# Antibody Fv variants against phosphopantetheine adenylyltransferase

The target is phosphopantetheine adenylyltransferase from Acidimicrobiia.

Target sequence: MVKVLYPGSFDPVHNGHMEVCATTSRLFDRVVVAVMRNPQKSNPFFTDDERFEMLTEACAHLTNVEVVQFGELVVDLADRLDVDFIVKGLRGAADFESELQMAQMNRSVSGVETLFLPSNAENAFIASKYIRDITRFGTDCSHLVPEAVALRLREKMPK

Starting Fv, with heavy (HC) and light (LC) chains each numbered sequentially: VH: QVQLQESGPGLVKPSQTLSLSCTVSGGSDPFSGYYWSWIRQYPGKGLEWIGYIYNPRLTVYNPSLKSRITISQHTSENQFSLKLNSVTVADTAVYYCARKSTETPFFSGLDIWGQGTMVTVSS VL: QSVLTQPPSASGSPGQSVTISCTGTSSDGGDKNFFSWYQHHPGKAPKLIISENSKRASGVPDRFSGSKSGNTASLTVSGLQAEDEAEYYCSSPAEKNVWVFGGGTKLTVL

Here is the predicted structure of the unmutated complex.
């Protein structure tokens, strides 16, 4: 029985994240997708509750996937949930360098190992920051996200 | 120190709607960040899970009851509620409310329960 | 009938150990590796005692222990005391995040 942790801010969850969720669901026995609570007390685009709801709805079809919230270090969460690995998606070389540094730090502090899953080319360009920016300027990007997210993005659109 | 208390009518007539409330008190935890559940126990028999709510948009209901259930959250009053439509004698039970943290996986169990309230459906 | 099967009763003398079983079918929750146990004294709130097969809830004495082998969960109460007389329910998530409870076991002490 192999249980893995897929942590992130998911602000919002998009099709690139869903690709990682689906692949992880196929490869491992149990997957915990963990939504980070407001990491900066700033005014986030979606609230903690909204991000959790959208991710839960988006993952509902994946029977071995559970969604949780957390407000602690990822390594402490990994220990509390007794997971075997952390899983992260990679979109490109810049992601790899920063994620490698984080994975090395996590191993050093707690011993937990990280597995990386590369994105398919068709989803590698998708980033939550750009989805937020495009929506703020009133342009539709609903084809890049799950339906649950698309509905909530329309609520954020300028009139 | 968090406590849950069910309230509602003890007697409901067949075909009417059963309405129950659960009041959350005694803690400093935010009302958000938890699943809020309803469970019932038939006289002399086992427990049946009814459904849960997390924030107004996320509800999950027992499929056998889904068409008759509404669970609602009233955050400003530290309450959540159950409505069960078109009741029959078969809905006679002790009704419990319960809580589960979103910081643990769904399968970790319901950590805090109310003491229950008896509801009898009879004409 | 419940997807989770428990014996309707169990008994033991003070100081002894009693084990209560909970057996699921192939469709017993979709999440067949995780069981929880509840203790219920009549007229009181049910209490979570074991989560995730073997993890004791806060404040639960060491004499309560849980285990799982295949599709069968076991709750063991050692050093039986009079206050352990209660109903005990197992639970597991069903497919689509639905909770399923066993039919319950009435534990009688002496």
């Amino acid at each position: 029985m192999v249980k893995v942790l897929y942590p992130g801010s998911f602000d919002p969850v998009h099709n690139g994240h869903m690709e990682v969720c689906a692949t992880t669901s196929r490869l491992f026995d149990r997957v915990v997708v963990a939504v980070m609570r407001n990491p900066q007390k700033s005014n986030p685009f979606f609230t903690d509750d909204e991000r959790f709801e959208m991710l839960t709805e988006a993952c509902a079809h994946l029977t071995n996937v559970e969604v949780v919230q957390f407000g602690e270090l990822v390594v402490d969460l990994a220990d509390r949930l007794d997971v075997d690995f952390i899983v992260k998606g990679l979109r490109g070389a810049a992601d790899f360098e920063s994620e490698l540094q984080m994975a090395q730090m996590n191993r050093s502090v707690s011993g937990v190992e990280t597995l990386f899953l590369p994105s398919n080319a068709e989803n590698a360009f998708i980033a939550s920051k750009y989805i937020r920016d495009i929506t703020r300027f009133g342009t539709d990007c609903s084809h890049l996200v799950p339906e649950a997210v698309a509905l909530r993005l329309r609520e954020k659109m300028p009139k | 120190q968090v406590q849950l208390q069910e309230s509602g009518p003890g007697l409901v007539k067949p075909s009417q709607t059963l309405s129950l409330s659960c009041t959350v008190s005694g803690g400093s935890d935010p009302f958000s960040g938890y699943y809020w559940s309803w469970i019932r126990q038939y006289p002399g028999k086992g427990l049946e899970w009814i459904g849960y709510i997390y924030n107004p948009r996320l509800t999950v209901y027992n499929p056998s009851l889904k068409s008759r259930i509404t669970i609602s959250q009233h955050t400003s009053e530290n309450q959540f509620s159950l409505k069960l439509n078109s009741v029959t004698v078969a809905d006679t039970a002790v009704y419990y409310c319960a809580r589960k943290s979103t910081e643990t996986p769904f399968f970790s169990g319901l950590d805090i329960w109310g003491q229950g309230t008896m509801v009898t459906v009879s004409s | 009938q419940s997807v989770l099967t428990q014996p309707p009763s169990a008994s033991g003398s003070p100081g002894q150990s009693v084990t209560i079983s909970c057996t699921g079918t192939s469709s017993d929750g979709g999440d067949k590796n995780f069981f929880s146990w509840y203790q219920h004294h009549p007229g009181k709130a049910p209490k979570l005692i074991i989560s995730e097969n073997s993890k004791r809830a806060s404040g639960v004495p060491d004499r309560f222990s849980g285990s799982k082998s295949g599709n069968t969960a076991s709750l063991t109460v050692s050093g039986l005391q009079a206050e352990d007389e209660a109903e005990y329910y197992c639970s597991s998530p069903a497919e689509k995040n639905v909770w399923v409870f066993g039919g319950g076991t009435k534990l009688t002490v002496l």

All structures and binding outcomes here are model predictions, and none is a measurement.

1. HC p.Tyr35His + HC p.Phe107Leu + LC p.Asn33Asp is predicted to bind worse than the starting design, which remains the current lead. HC Tyr35 packs against target Phe52, whereas the smaller histidine only grazes it. HC Leu107 preserves the packing on target Glu66, and LC Asp33 comes just within reach of target Arg30. Reduced aromatic packing is a plausible cause, though no replacement is isolated.

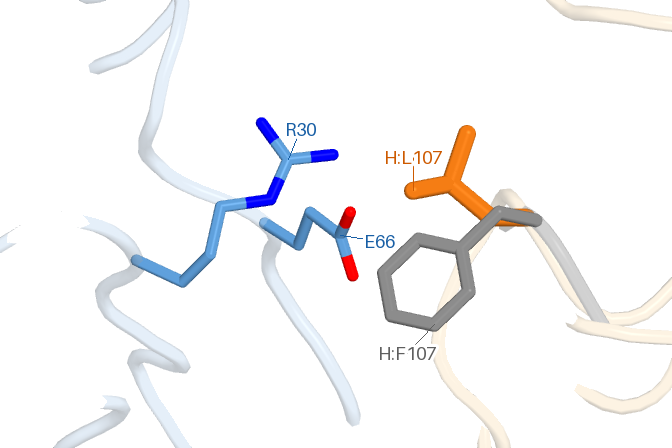
HC p.Phe107Leu beside target Arg30 and Glu66, with the old side chain gray, the new one orange and target residues blue. Each close-up shows one of several predicted models, with close polar atoms joined by dashes; the text follows the consensus of the predictions, so the two can differ.

2. HC p.Ser32Asp + HC p.Leu58Ser + HC p.Phe107Leu is strongly disfavored by the calculation and cannot be placed reliably on the target. In the current lead, HC Ser32 hydrogen-bonds to target Asp49 and HC Leu58 rests on target Thr56. Aspartate could bring like charges together at the first site, and serine offers little packing surface at the second.

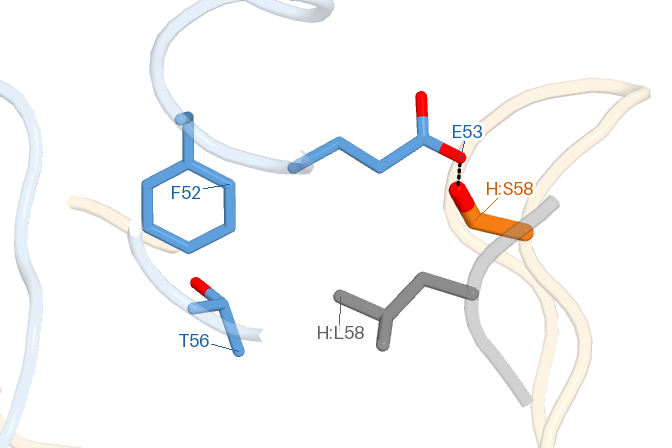
HC p.Leu58Ser with target Phe52, Glu53 and Thr56.

3. For HC p.Pro105Met + LC p.Asp31Gln + LC p.Asn33Leu, predicted affinity is lower. In heavy-chain CDR3, Pro105 lies against target Leu81, while methionine reaches target Val32 and Glu66 instead. Neither LC position has a stable contact before or after. Losing proline's backbone restraint may matter, but indirect LC effects cannot be excluded.

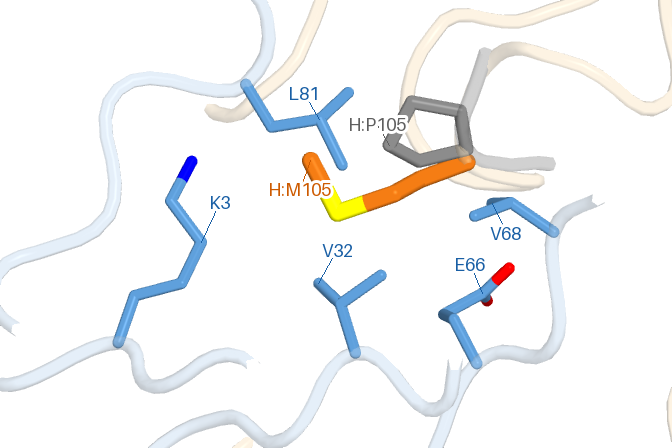
HC p.Pro105Met with target Val32, Glu66, Val68 and Leu81.

4. HC p.Asn55Val is less likely to bind, by the model. The CDR2 asparagine packs against and hydrogen-bonds to Glu53 on a target helix. Valine has no polar group and only brushes target Asp49 and Glu53, which suggests that this acidic patch prefers a hydrogen-bond donor.

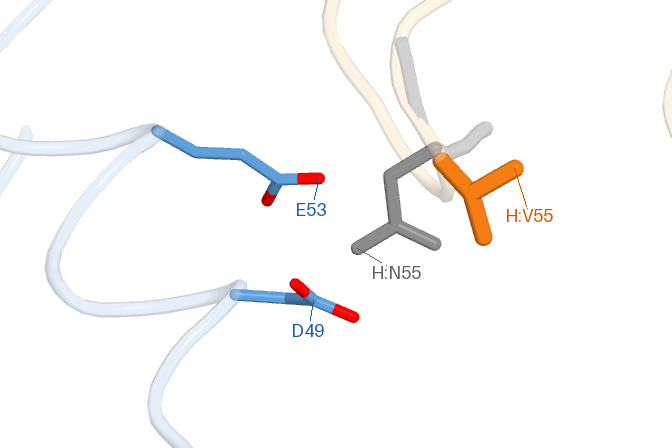
HC p.Asn55Val with target Asp49 and Glu53.

5. HC p.Tyr54Arg + HC p.Arg57Trp + HC p.Phe106Trp is computed to be highly unfavorable, with no dependable binding geometry. In the current lead, HC Tyr54 hydrogen-bonds to target Asp49 and Gln69 and packs on Asp49 and Phe52. HC Arg57 forms a salt bridge with target Glu155, which tryptophan cannot do, and HC Phe106 bonds through its backbone to target Glu66. Changes at any of these sites could contribute.

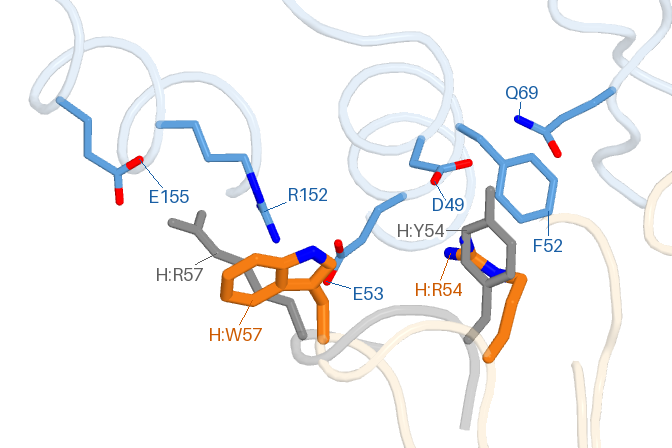
HC p.Tyr54Arg and HC p.Arg57Trp with target Asp49, Phe52, Gln69, Arg152 and Glu155.

6. HC p.Thr102Pro is predicted to bind much worse, and its position on the target is uncertain. The CDR3 threonine packs on target Phe52 and makes a main-chain hydrogen bond with the main chain of Gln69, in a target strand. Proline lacks an amide hydrogen and restricts the backbone, so it probably disrupts this pairing.

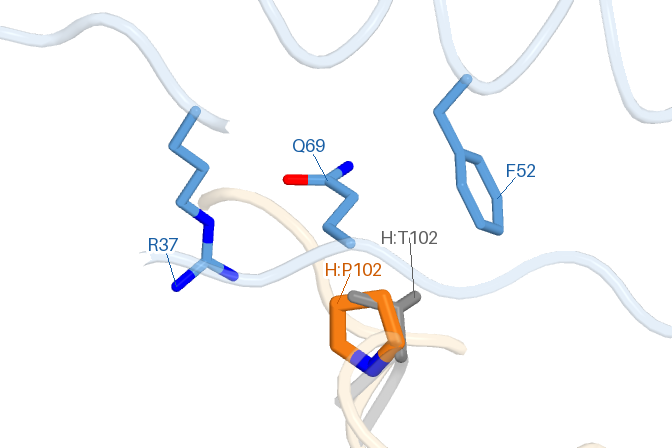
HC p.Thr102Pro with target Arg37, Phe52 and Gln69.

7. HC p.Tyr54Phe + HC p.Glu103Gly + LC p.Asp31Leu leaves predicted affinity essentially unchanged, and the current lead is retained. HC Phe54 gives up the tyrosine's hydrogen bonds but packs on target Phe52, Glu53 and Thr56. HC Gly103 loses the salt bridge to target Arg37 and the backbone bond to target Arg80, while LC position 31 still has no stable contact. The Fv shifts, bringing HC Asn55, Arg57 and Leu58 onto target Glu57. These gains may offset the losses, which also include the bridge to target Glu155.

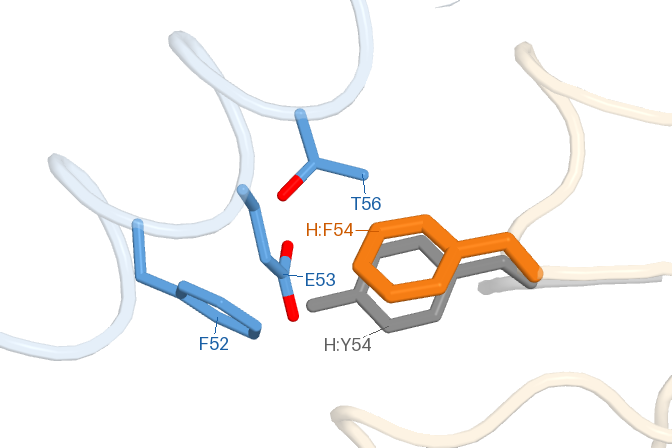
HC p.Tyr54Phe with target Phe52, Glu53 and Thr56, the earlier binder superposed on the new pose.

8. The calculation strongly disfavors HC p.Asn55Leu + HC p.Glu103Tyr + HC p.Pro105Arg and finds no trustworthy placement. Leucine cannot hydrogen-bond to target Glu53, tyrosine cannot form the salt bridge with target Arg37, and arginine puts a charge where proline meets the nonpolar target Leu81. Their separate effects are unresolved.

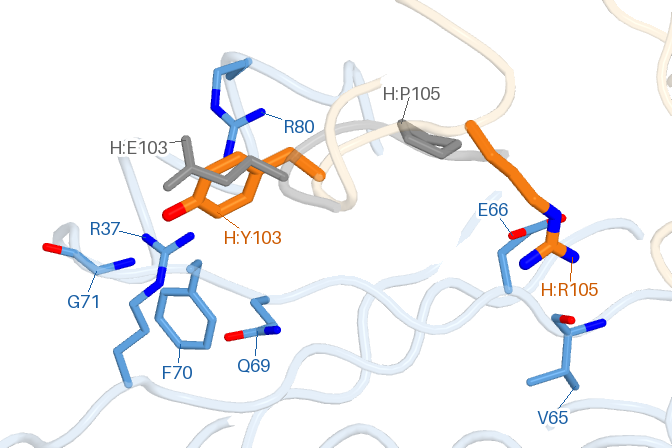
HC p.Glu103Tyr and HC p.Pro105Arg with target Arg37, Glu66, Gln69 and Arg80, the variant superposed on the earlier pose.

9. With HC p.Tyr54Ser + HC p.Phe106Tyr + HC p.Phe107Tyr, predicted affinity is much lower. Both new CDR3 tyrosines pack on target Glu66; HC Tyr106 keeps the backbone bond and HC Tyr107 also reaches target Arg30. HC Ser54, however, loses the bonds to target Asp49 and Gln69 and scarcely meets Phe52. Removal of that ring is the likeliest explanation, although it is not tested alone here.

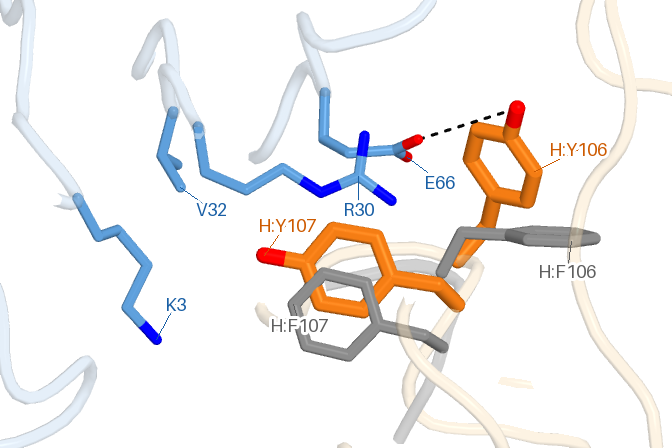
HC p.Phe106Tyr and HC p.Phe107Tyr with target Lys3, Arg30, Val32 and Glu66.

10. HC p.Tyr54Arg alone is far less likely to bind, by the model. Arginine forms a salt bridge with target Asp49 and still packs on Phe52, but the hydrogen bond to target Gln69 is gone. Together with variants 7 and 9, this suggests that an aromatic ring suits the site better than a complementary charge.

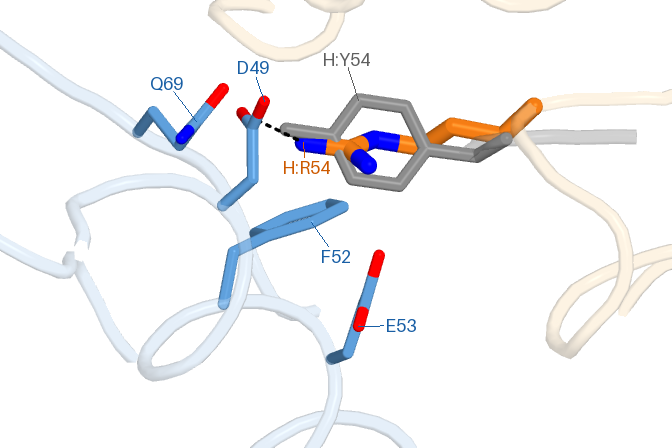
HC p.Tyr54Arg with target Asp49, Phe52, Glu53 and Gln69.

11. HC p.Thr59Ile + LC p.Pro93Arg + LC p.Lys96Gly is favored by the calculation and becomes the current lead. None of the original residues has a stable target contact, nor does HC Ile59. In light-chain CDR3, Arg93 now hydrogen-bonds to the backbone of target Leu62, Thr63 and Val65 and packs on Thr63, while Gly96 pairs main chain to main chain with target Ala60. Arginine is well suited to exposed carbonyls, and glycine may allow a closer approach. LC Lys32 also gains a bond to the backbone of target Ser25. The wider LC interface probably explains the gain, without singling out a replacement.

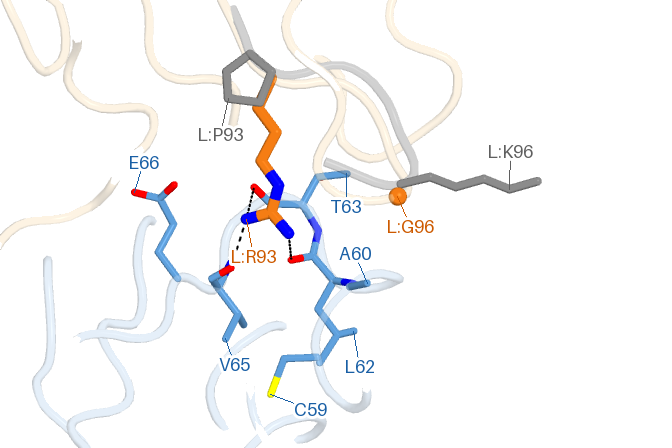
LC p.Pro93Arg and LC p.Lys96Gly with target Ala60, Leu62, Thr63 and Val65, the earlier binder superposed on the new pose.

12. HC p.Tyr35Arg + HC p.Arg57Ile + HC p.Pro105Trp is predicted to bind far worse than the current lead and yields no reliable complex. The replacements remove the ring on target Phe52 and the charge paired with target Glu155. They also put a bulky indole where proline now packs on target Glu66 and Val68, so crowding may add to the penalty.

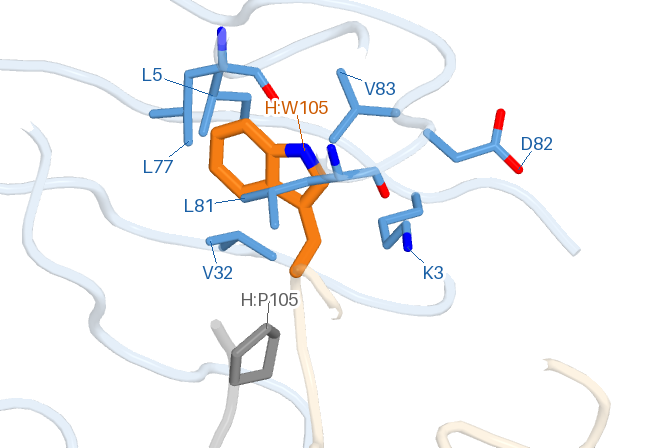
HC p.Pro105Trp with target Val32, Leu77, Leu81 and Val83, the variant superposed on the earlier pose.

13. HC p.Thr104Ile is computed to be favorable and is carried forward as the current lead. Threonine only skims target Val68 and Arg80, and isoleucine makes similarly faint contact with these and Glu66, so direct contacts explain little. New packing appears elsewhere: HC Phe106 on target Glu66, HC Phe107 on target Arg30, and LC Phe34 on target Asp29. The more hydrophobic residue may help seat the CDR3 loop.

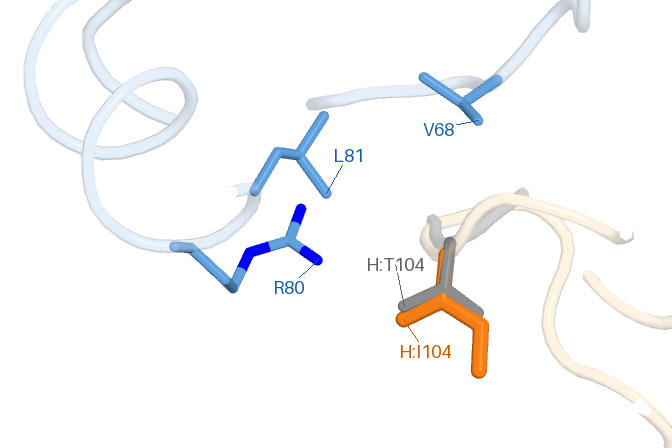
HC p.Thr104Ile with target Val68, Arg80 and Leu81.

14. Predicted affinity is markedly lower for HC p.Asn55Asp + HC p.Pro105Ala + LC p.Phe34Ser. HC Asp55 loses the hydrogen bond to target Glu53 and places a negative charge near it and Asp49. HC Ala105 keeps contact with target Leu81 but trades Val68 for Val32. In light-chain CDR1, Phe34 covers target Met1, Asp29, Arg30 and Asn64, whereas serine only grazes Arg30. A new salt bridge from HC Lys100 to target Glu66 apparently does not compensate.

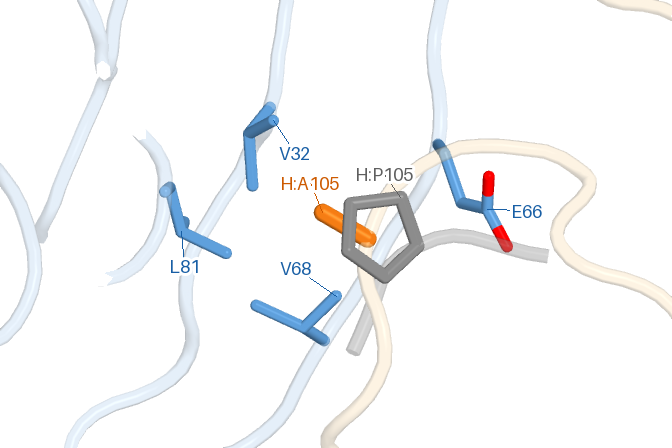
HC p.Pro105Ala with target Val32, Glu66, Val68 and Leu81.

15. HC p.Pro105Ala by itself is disfavored by the calculation, though less severely than variant 14. Packing on target Val68 and Leu81 dwindles to a marginal contact with Leu81. Hydrogen bonds from HC Thr102 to target Gln69 and from the HC Phe106 backbone to target Glu66 also disappear, suggesting that proline both fills a nonpolar patch and shapes the loop.

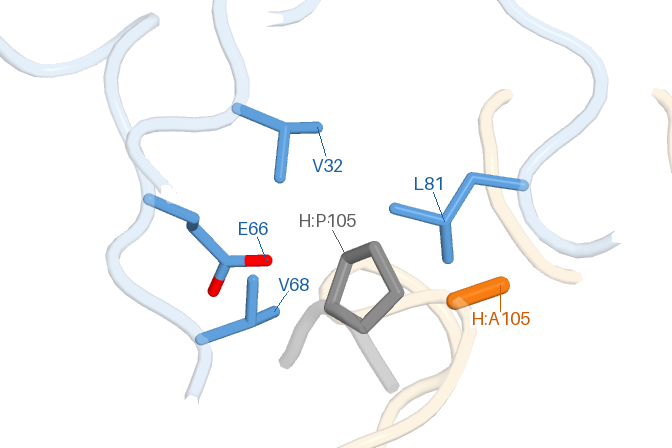
HC p.Pro105Ala alone, with target Val32, Glu66, Val68 and Leu81.

16. HC p.Asn55Ser + HC p.Phe106Gly + LC p.Glu95Lys is predicted to bind better and becomes the current lead. HC Ser55 preserves the hydrogen bond to target Glu53. HC Gly106 gives up packing on target Glu66 but keeps the backbone bond, and LC Lys95 packs on target Thr63 as glutamate does. HC Phe107 loses its contacts with target Arg30 and Glu66, while HC Lys100 gains a salt bridge to Glu66, HC Pro105 reaches target Val32 and HC Tyr54 packs on target Glu53. This rearrangement may underlie the gain, but the individual contributions are unknown.

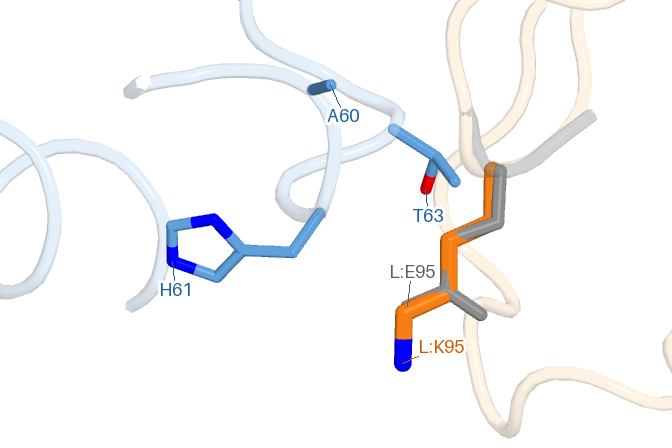
LC p.Glu95Lys with target Ala60, His61 and Thr63.

Variant 16, which retains the replacements of variants 11 and 13, is the best design overall. It is predicted to bind far better than the starting Fv, with a confidently modelled interface.

Final sequence: VH: QVQLQESGPGLVKPSQTLSLSCTVSGGSDPFSGYYWSWIRQYPGKGLEWIGYIYSPRLIVYNPSLKSRITISQHTSENQFSLKLNSVTVADTAVYYCARKSTEIPGFSGLDIWGQGTMVTVSS VL: QSVLTQPPSASGSPGQSVTISCTGTSSDGGDKNFFSWYQHHPGKAPKLIISENSKRASGVPDRFSGSKSGNTASLTVSGLQAEDEAEYYCSSRAKGNVWVFGGGTKLTVL

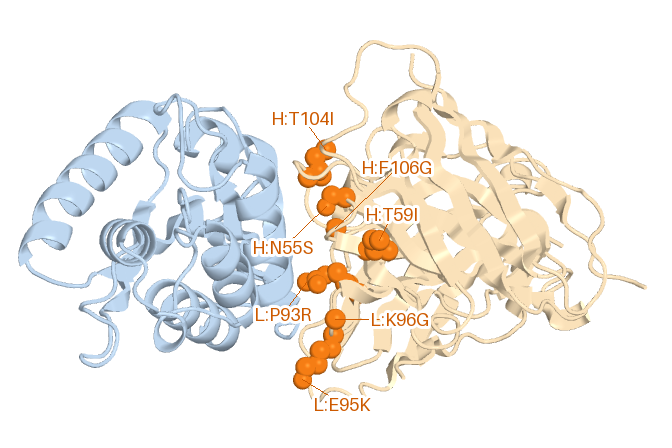
The final complex, with the target pale blue, the binder pale orange and side chains that differ from the start as orange spheres.

On the target helix bearing Asp49, Phe52 and Glu53, the predictions favor aromatic rings at HC 35 and 54 and a small neutral hydrogen-bond donor at HC 55. HC Leu58 adds packing, and HC Arg57 pairs with target Glu155. Along the target strand from Glu66 to Gln69, they favor a backbone able to hydrogen-bond at HC 102 and 106, isoleucine at HC 104 and proline at HC 105, with HC Lys100 facing Glu66. The bridge from HC Glu103 to target Arg37 persists, though variant 7 suggests that its loss can be offset.

On the LC side, the favored design places Phe34 and Glu52 against target Arg30, and uses Arg93 and Gly96 to engage the target backbone between Ala60 and Val65. The predictions argue against arginine at HC 54, valine at HC 55, proline at HC 102 and alanine at HC 105. Less certainly, since these appear only in combinations, they also discourage acidic residues facing target Asp49 and Glu53, large side chains at HC 105, and serine at HC 54 or LC 34.